# A nanobody interface on a DUF4242 domain-containing protein

A loop proline, flanked by phenylalanine and alanine, sat at the heart of the modelled site on the target, a DUF4242 domain-containing protein from Actinomycetes. All structures and outcomes here were computed predictions, and none was confirmed by experiment.

Target sequence: MKRFLIERQIPGASELTEEQLAGIAAKSNDVVASLGVPYRWITSYVAGDKIYCVHEAEDEDTIREHARRGGFPANSVTEVANEFGPHTAERMVSTH

Starting nanobody: EVQLVESGGGVVQPGGSLRLSCAASGFSSDLPYAYWYRQAAGIERELIASIIFGEIIKYVDSVKGRFTISRDNSENTMYLQMNSLRAEDTGLYYCASIGTPIDDPDDFYLYWGQGTLVTVSS

Co-folded model of the target and the binder:
Amino acid sequence: MKRFLIERQIPGASELTEEQLAGIAAKSNDVVASLGVPYRWITSYVAGDKIYCVHEAEDEDTIREHARRGGFPANSVTEVANEFGPHTAERMVSTH
Amino acid sequence: EVQLVESGGGVVQPGGSLRLSCAASGFSSDLPYAYWYRQAAGIERELIASIIFGEIIKYVDSVKGRFTISRDNSENTMYLQMNSLRAEDTGLYYCASIGTPIDDPDDFYLYWGQGTLVTVSS
């Protein structure tokens, strides 16, 4: 499966409570189960009036089908090319 | 064409009530995100109430217990019942929703009504 970063514009996103986010998550889990194809929801970040989601699926069309069934905005869908962090520097230094 | 049309604004005394309506047309699906904003003169538009998937309701503290957001599940119409109105509730009230137009069902946009004026004065 390919990994995608999805940007969703949702006014008031940062003001949603933990309980309200649980309700949205339950809806998303139901949609994932309904797709009938391999699909993984990895994580989501709420920032400002947006939710950024990381999902894995076969292609972008599958990501957009999840969005369509769930009523989740998918304003941008971009395949993740790479991930790196503080430990990436250590891997480069560790060459012998 | 996509349209959100507010109605029900007017002049009311403090302690009075108004019911705002927002009728939606031109969308390809139900609108799972529905919002009310208000704008007092000279300040930015404020989100005051939201209903998401018909069940996830949020209010700003200044309207809790006085305002009720609701949705007519048969007509893509949402409502804001405003009770115990105060002078500080005066402003232009907008409905908004995220939806997909009939002719472009893959594009999600935030759509706005034109606003309805609420004046609370004694």
């Amino acid at each position: 499966m390919k990994r995608f970063l999805i940007e969703r514009q949702i006014p008031g996103a940062s003001e949603l409570t933990e309980e309200q986010l649980a309700g949205i998550a339950a809806k998303s889990n139901d949609v994932v189960a309904s797709l009938g194809v391999p699909y993984r929801w990895i994580t989501s970040y709420v920032a400002g009036d947006k939710i950024y989601c990381v999902h894995e699926a076969e292609d972008e069309d599958t990501i957009r089908e999840h969005a369509r069934r769930g009523g989740f905005p998918a304003n941008s869908v971009t395949e993740v090319a790479n991930e790196f962090g503080p430990h990436t520097a250590e891997r480069m230094v560790s060459t012998h | 064409e996509v349209q959100l049309v507010e109605s029900g604004g007017g002049v009311v005394q403090p302690g009075g009530s108004l019911r705002l309506s927002c009728a939606a047309s031109g969308f390809s699906s139900d609108l799972p995100y529905a919002y009310w904003y208000r704008q007092a003169a000279g300040i930015e538009r404020e989100l005051i109430a939201s209903i998401i998937f018909g069940e996830i309701i949020k209010y700003v503290d200044s309207v809790k217990g006085r305002f009720t957001i609701s949705r007519d599940n048969s007509e893509n119409t949402m409502y804001l019942q405003m009770n115990s109105l105060r002078a500080e509730d005066t402003g232009l009230y907008y409905c908004a929703s995220i939806g997909t137009p009939i002719d472009d069902p893959d594009d999600f946009y935030l759509y706005w009504g034109q606003g309805t004026l609420v004046t609370v004065s004694s």

Numbering runs sequentially along each chain, without an antibody scheme. That proline, target P73, met binder Y33 in CDR1 and I98 and F108 in CDR3, while CDR2 lay along the target helix bearing Q20, I24 and K27. Each trial was built on and compared with the template, the best design up to that point.

## The proline loops and the neighboring helix

Trial 1 combined Y35L, K58S, I98M and F108V. Binder Y35 and K58 had hydrogen-bonded to the backbones of target P11 and E15, respectively, while I98 touched target I10, P11 and P73, and F108 covered F72 and P73. Together, the substitutions yielded a looser predicted binder. The variant could not be placed reliably, and no single change could be blamed.

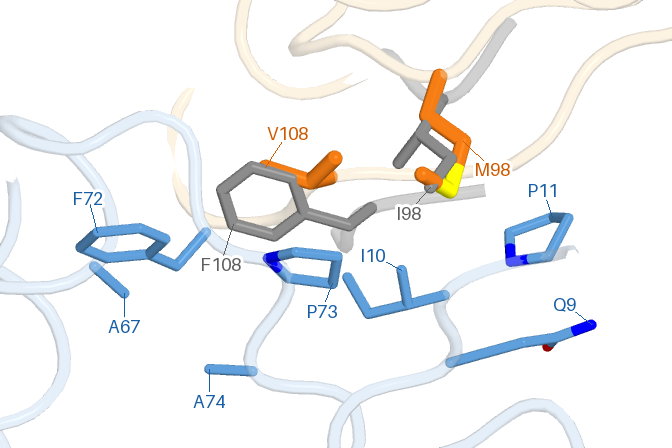
F108V and I98M near target I10, P11, F72 and P73, with old side chains gray, new ones orange and target residues blue. Each close-up shows one of several predicted models, with close polar atoms joined by dashes; only those that persist from model to model count as bonds in the text.

Trial 2 made F108P alone. Besides its ring contacts, binder F108 had formed a backbone hydrogen bond to target N75. The predicted binding verdict was unfavorable. No dependable pose emerged, but proline lacks both an aromatic ring and a backbone NH, and either could have mattered.

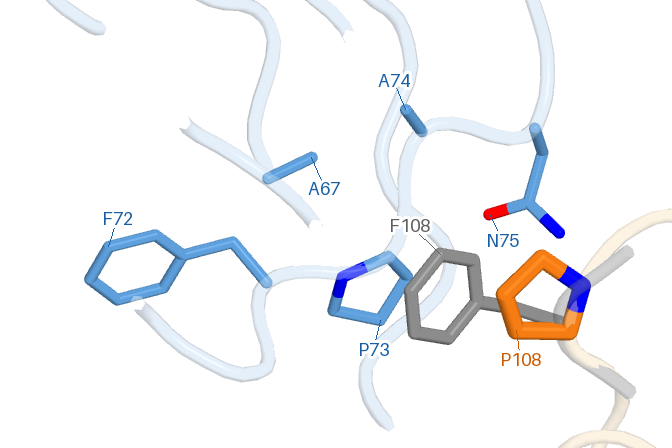
F108P laid onto the template's pose, beside target F72, P73 and N75.

Trial 3 made F53Y in CDR2, where the phenylalanine had rested against target K27, G70 and F72. The computed binding call was a loss. The variant's placement was uncertain; the added hydroxyl may have been costly to bury without a hydrogen-bond partner.

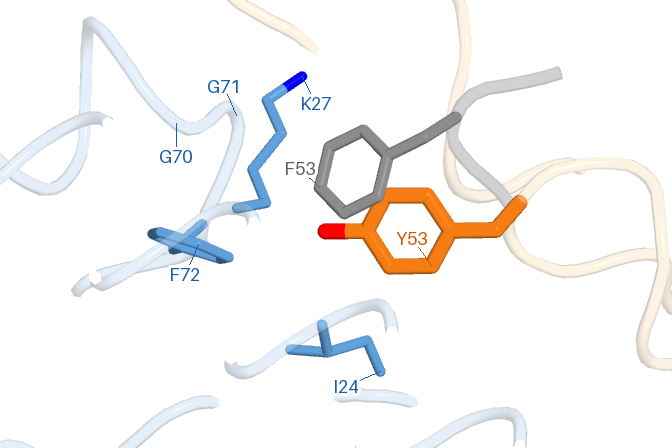
F53Y with target I24, K27, G70 and F72.

## The CDR3 stem and the CDR2 edge

Trial 4 made Y109G, removing a CDR3 side chain that had no lasting contact with the target. It was predicted to improve binding greatly, and the variant became the template. G109 made no steady contact either, but binder I52 now reached target G12, and binder F53 exchanged target K27 for I10 and I24. The effect seemed indirect, with glycine perhaps letting CDR3 relax and the nanobody settle differently.

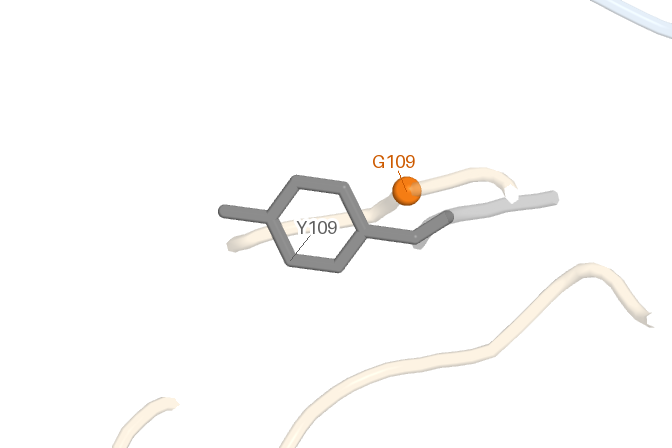
Y109G, with no target residue close enough to be drawn.

Trial 5 made K58H. In the new template, this CDR2 lysine had lain against target E15 and hydrogen-bonded to its backbone and to Q20. The substitution yielded a far looser predicted binder. Histidine still touched E15 but made neither bond, and binder I52, F53 and I56 lost contact with target G12, I10 and L16, respectively. The rigid ring may have shifted CDR2 as a whole.

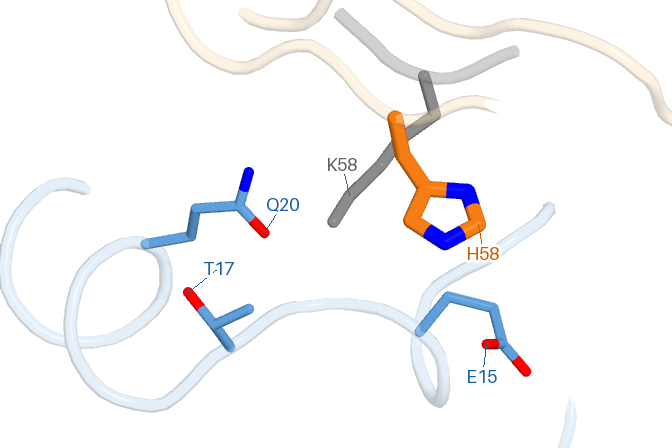
K58H with target E15, T17 and Q20.

Trial 6 made I98V, shortening a CDR3 side chain that had leaned on target P73. The modelled verdict was unfavorable. Valine still reached P73, although binder I52 lost target G12. The contacts explained little, but the smaller residue may have filled the space less well.

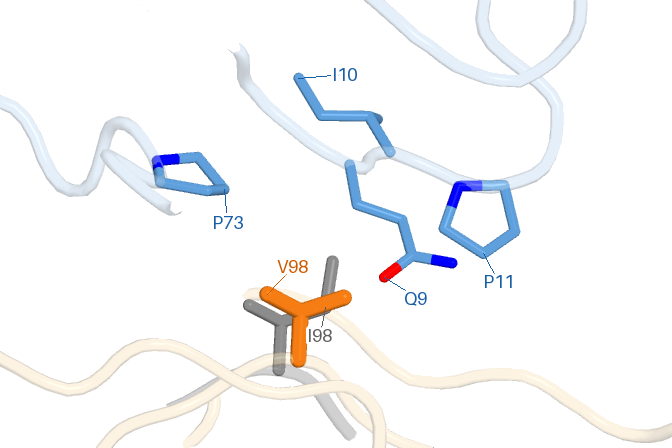
I98V with target Q9, I10, P11 and P73.

## CDR3 between the proline loops and the arginine helix

Trial 7 combined Y35M, I98L, P105Y and L110E. Binder Y35 and L110 had contacted target P11, I98 had met P73, and P105 had grazed R68. The predicted binding call was a large loss. No reliable pose was found. Losing the tyrosine's hydrogen bond or placing a charge beside P11 could have contributed, but neither was isolated.

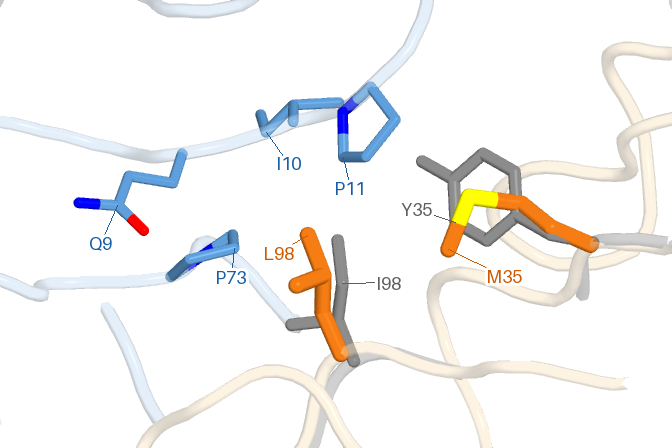
I98L and Y35M laid onto the template's pose, near target I10, P11 and P73.

Trial 8 made F108R, replacing a ring that now spanned target F72, P73 and A74. It was predicted to impair binding severely. The complex could not be modelled with confidence. A flexible, charged side chain presumably suited this nonpolar patch poorly, especially with target R64 and R68 nearby.

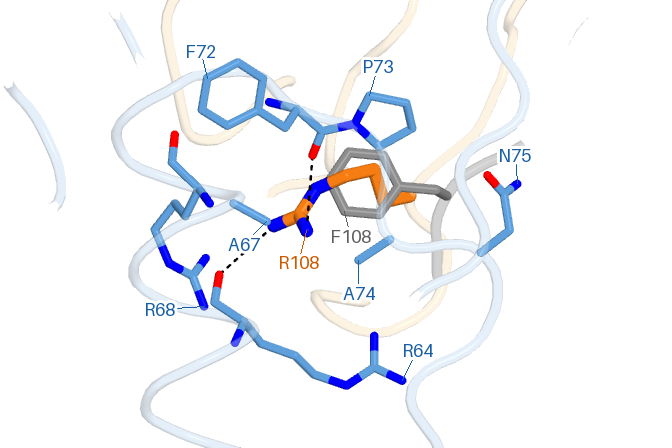
F108R with target R64, R68, F72, P73 and A74.

Trial 9 made D106G. The CDR3 aspartate had lain against target R64, formed a backbone hydrogen bond with it, and made a salt bridge to R68. The result was a far looser predicted binder. Its pose was unresolved, but glycine may have both removed the surface that met the arginines and made this stretch too mobile.

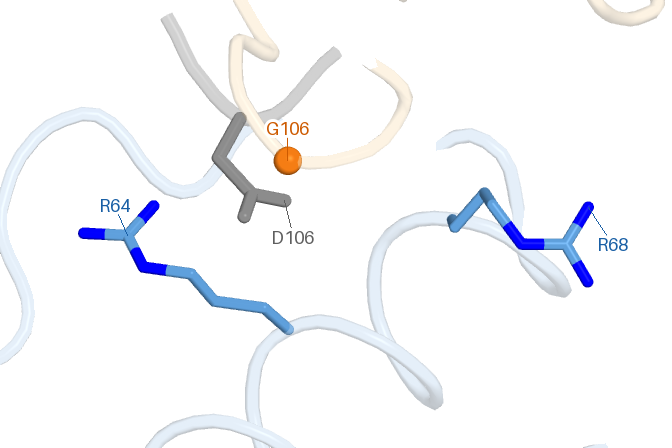
D106G with target R64 and R68.

Trial 10 made F108W, enlarging the ring over target F72, P73 and A74. The predicted verdict was favorable, and W108 joined G109 in the template. Tryptophan kept those contacts and the backbone bond to target N75, and it added packing against G71 and N75. The broader flat surface probably covered the loop more completely.

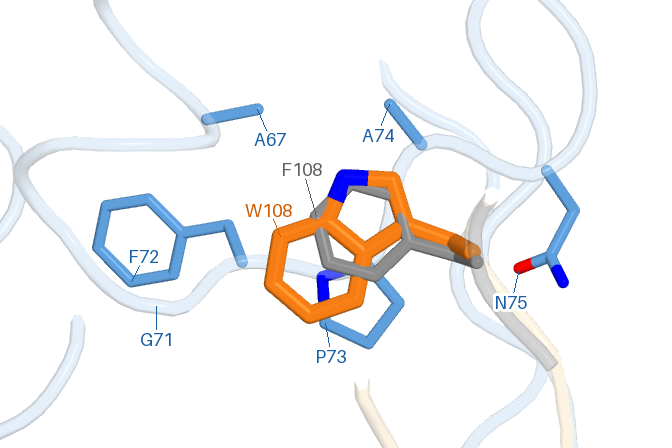
F108W with target G71, F72, P73, A74 and N75.

Trial 11 made I98Y at the isoleucine beside target P73. The computed binding call was a large loss. Tyrosine touched target Q9 and P73 and hydrogen-bonded to N75, but the bonds from binder Y35 to target P11 and from binder W108 to N75 disappeared. The ring was probably too bulky here, making its own contacts at its neighbors' expense.

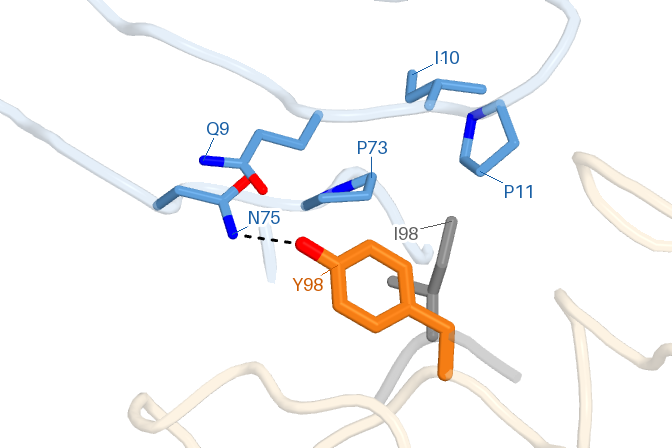
I98Y with target Q9, P11, P73 and N75.

Trial 12 combined K58H, P105E, D106W and W108L. Binder K58 had bonded to target E15 and Q20, P105 had brushed R68, D106 had engaged R64 and R68, and W108 had covered the P73 loop. The set was expected to impair binding greatly. H58 and W106 kept packing contacts without the polar bonds, while E105 and L108 had no stable partner. K58H had already been costly alone, and losing the tryptophan plausibly added to the damage.

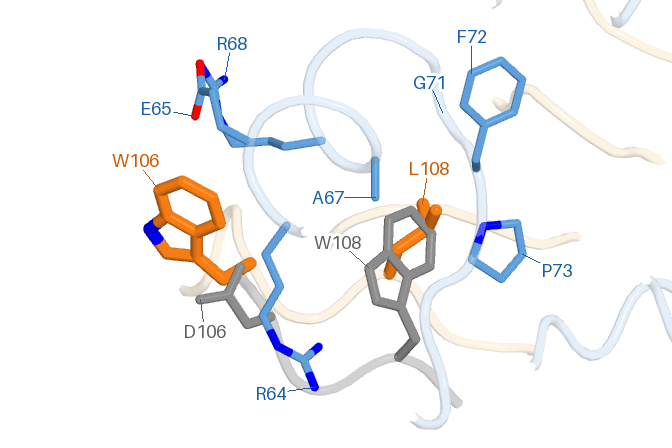
W108L and D106W with target R64, R68, F72 and P73.

## The CDR1 tyrosines

Trial 13 made Y33L. The tyrosine had rested on target P73 and hydrogen-bonded to the backbone of G71. The substitution yielded a binder predicted to be about equivalent to the template, which was kept. Leucine lost that bond but touched target I10 and P73, while contacts elsewhere came and went. Nonpolar packing could apparently make up for the hydroxyl.

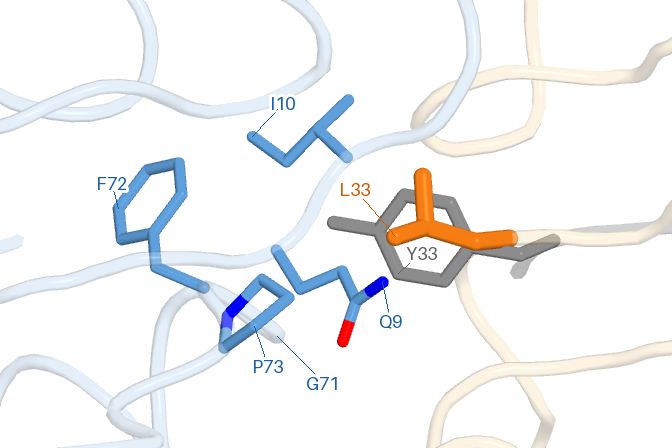
Y33L with target I10, G71 and P73.

Trial 14 combined Y33L with Y35F, P105D and L110V. The two tyrosines had bonded to the backbones of target G71 and P11, P105 had skimmed R68, and L110 had met P11. The modelled verdict was strongly unfavorable. L33 again touched I10 and P73, F35 met P11 without a hydrogen bond, and D105 and V110 only grazed R68 and Q9, respectively. Since Y33L alone was neutral, a weaker hold around P11 was a plausible cause, though not an isolated one.

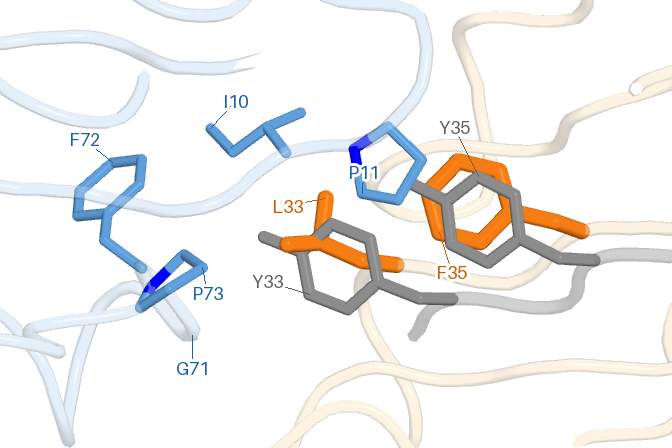
Y33L and Y35F with target I10, P11, G71 and P73.

Trial 15 combined Y35R, I52Y, I98F and D106S. The old residues had contacted, in order, target P11, G12, P73 and the pair R64 and R68. The predicted binding call was a large loss. No trustworthy pose resulted. Two new rings may have crowded the interface, but their effect could not be separated from the other changes.

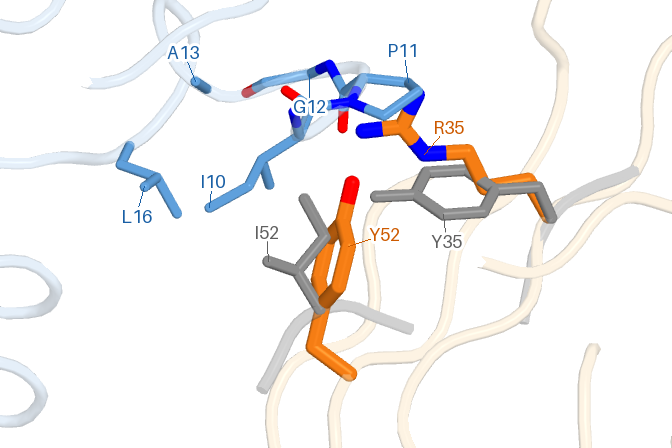
I52Y and Y35R laid onto the template's pose, near target P11, G12 and L16.

## The polar rim and the G71 loop

Trial 16 made K58V at the lysine bonded to target E15 and Q20. It made essentially no difference to predicted binding and was not kept. Valine only brushed E15, and binder L110 gained a contact with target Q9. The lysine's bonds thus seemed dispensable, suggesting that the trouble with K58H lay in histidine itself.

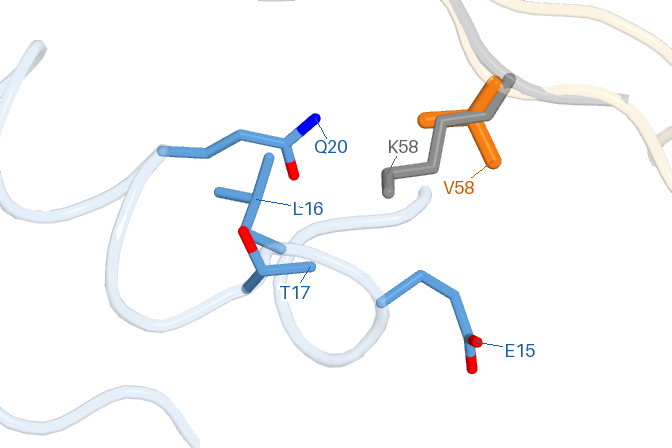
K58V with target E15, L16 and Q20.

Trial 17 made D106Y at the aspartate facing target R64 and R68. It yielded a binder computed to be on a par with the template, so D106 stayed. Tyrosine gave up the salt bridge but kept the backbone bond to R64, lay against both arginines and hydrogen-bonded to target E65. Taken with D106G, this suggested that engaging the helix mattered more than carrying a negative charge.

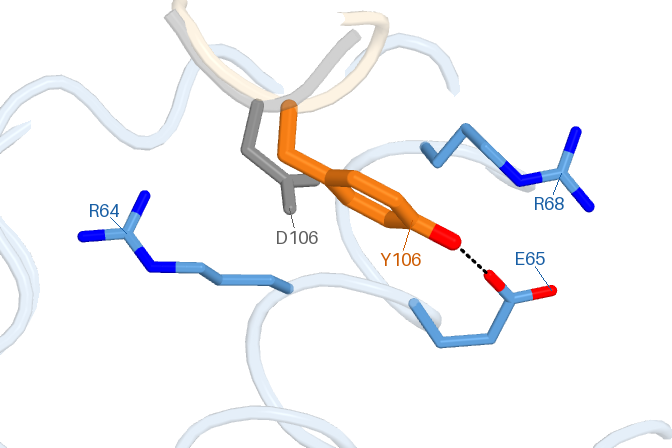
D106Y with target R64, E65 and R68.

Trial 18 combined S28A and P32I in CDR1 with I52V and E55D in CDR2. Of the old residues, only I52 had made a steady contact, with target G12. The predicted verdict was favorable, and all four entered the template. D55 formed a salt bridge with target K27, which also gained a backbone hydrogen bond from binder F53. I32 lightly touched target G71, V52 grazed P11 and L16, and A28 made no lasting contact. The shorter acid may have positioned its charge better, but no substitution could be credited alone.

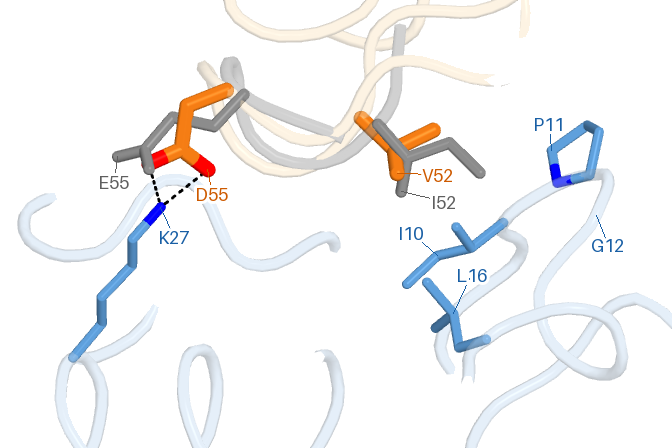
I52V and E55D with target P11, G12, L16 and K27.

Trial 19 made Y33N, replacing the tyrosine that touched target P73 and bonded to G71. The computed binding call was a loss. Asparagine scarcely reached G71 and no longer met P73, and binder Y35 lost its bond to target P11 despite some new packing nearby. Given that leucine was tolerated, this position probably needed nonpolar bulk.

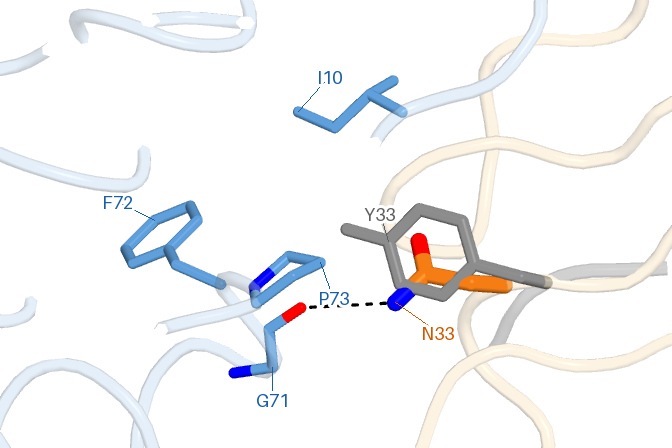
Y33N with target I10, G71, F72 and P73.

## The whole interface

The best design came from trial 18 and carried S28A, P32I, I52V, E55D, F108W and Y109G. Its predicted binding was far better than that of the starting nanobody, and its interface was modelled with confidence.

Final nanobody: EVQLVESGGGVVQPGGSLRLSCAASGFASDLIYAYWYRQAAGIERELIASIVFGDIIKYVDSVKGRFTISRDNSENTMYLQMNSLRAEDTGLYYCASIGTPIDDPDDWGLYWGQGTLVTVSS

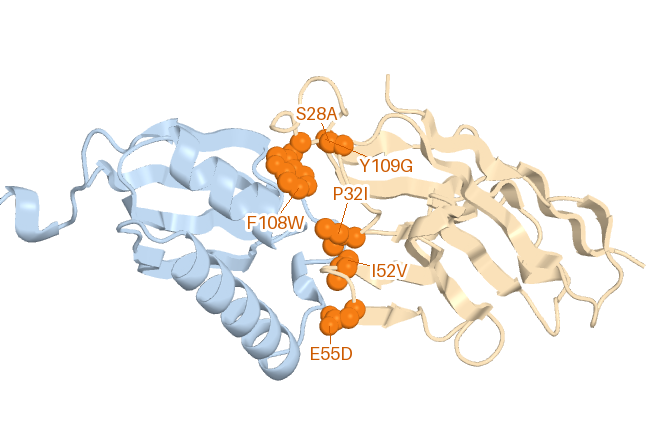
The final complex, with the target pale blue, the binder pale orange and side chains that differ from the start as orange spheres.

The predictions favored close-fitting, largely nonpolar cover for target P11 and P73. On the binder, that meant a broad aromatic at 108, with tryptophan the best tried, isoleucine at 98, and tyrosine or leucine at 33. Binder Y35 and L110 held target P11; every variant that changed them ranked lower, although neither was tested alone. Glycine was strongly favored over tyrosine at 109, despite having no steady target contact.

Around this core, the best model set binder F53 and I56 against target I24 and paired binder D55 with target K27, a pairing that arrived within a group of substitutions. Binder position 106 suited a side chain able to engage target R64 and R68, either aspartate or tyrosine, while 58 accepted lysine or valine. The predictions argued against proline or arginine at 108, valine or tyrosine at 98, glycine at 106, histidine at 58, tyrosine at 53 and asparagine at 33.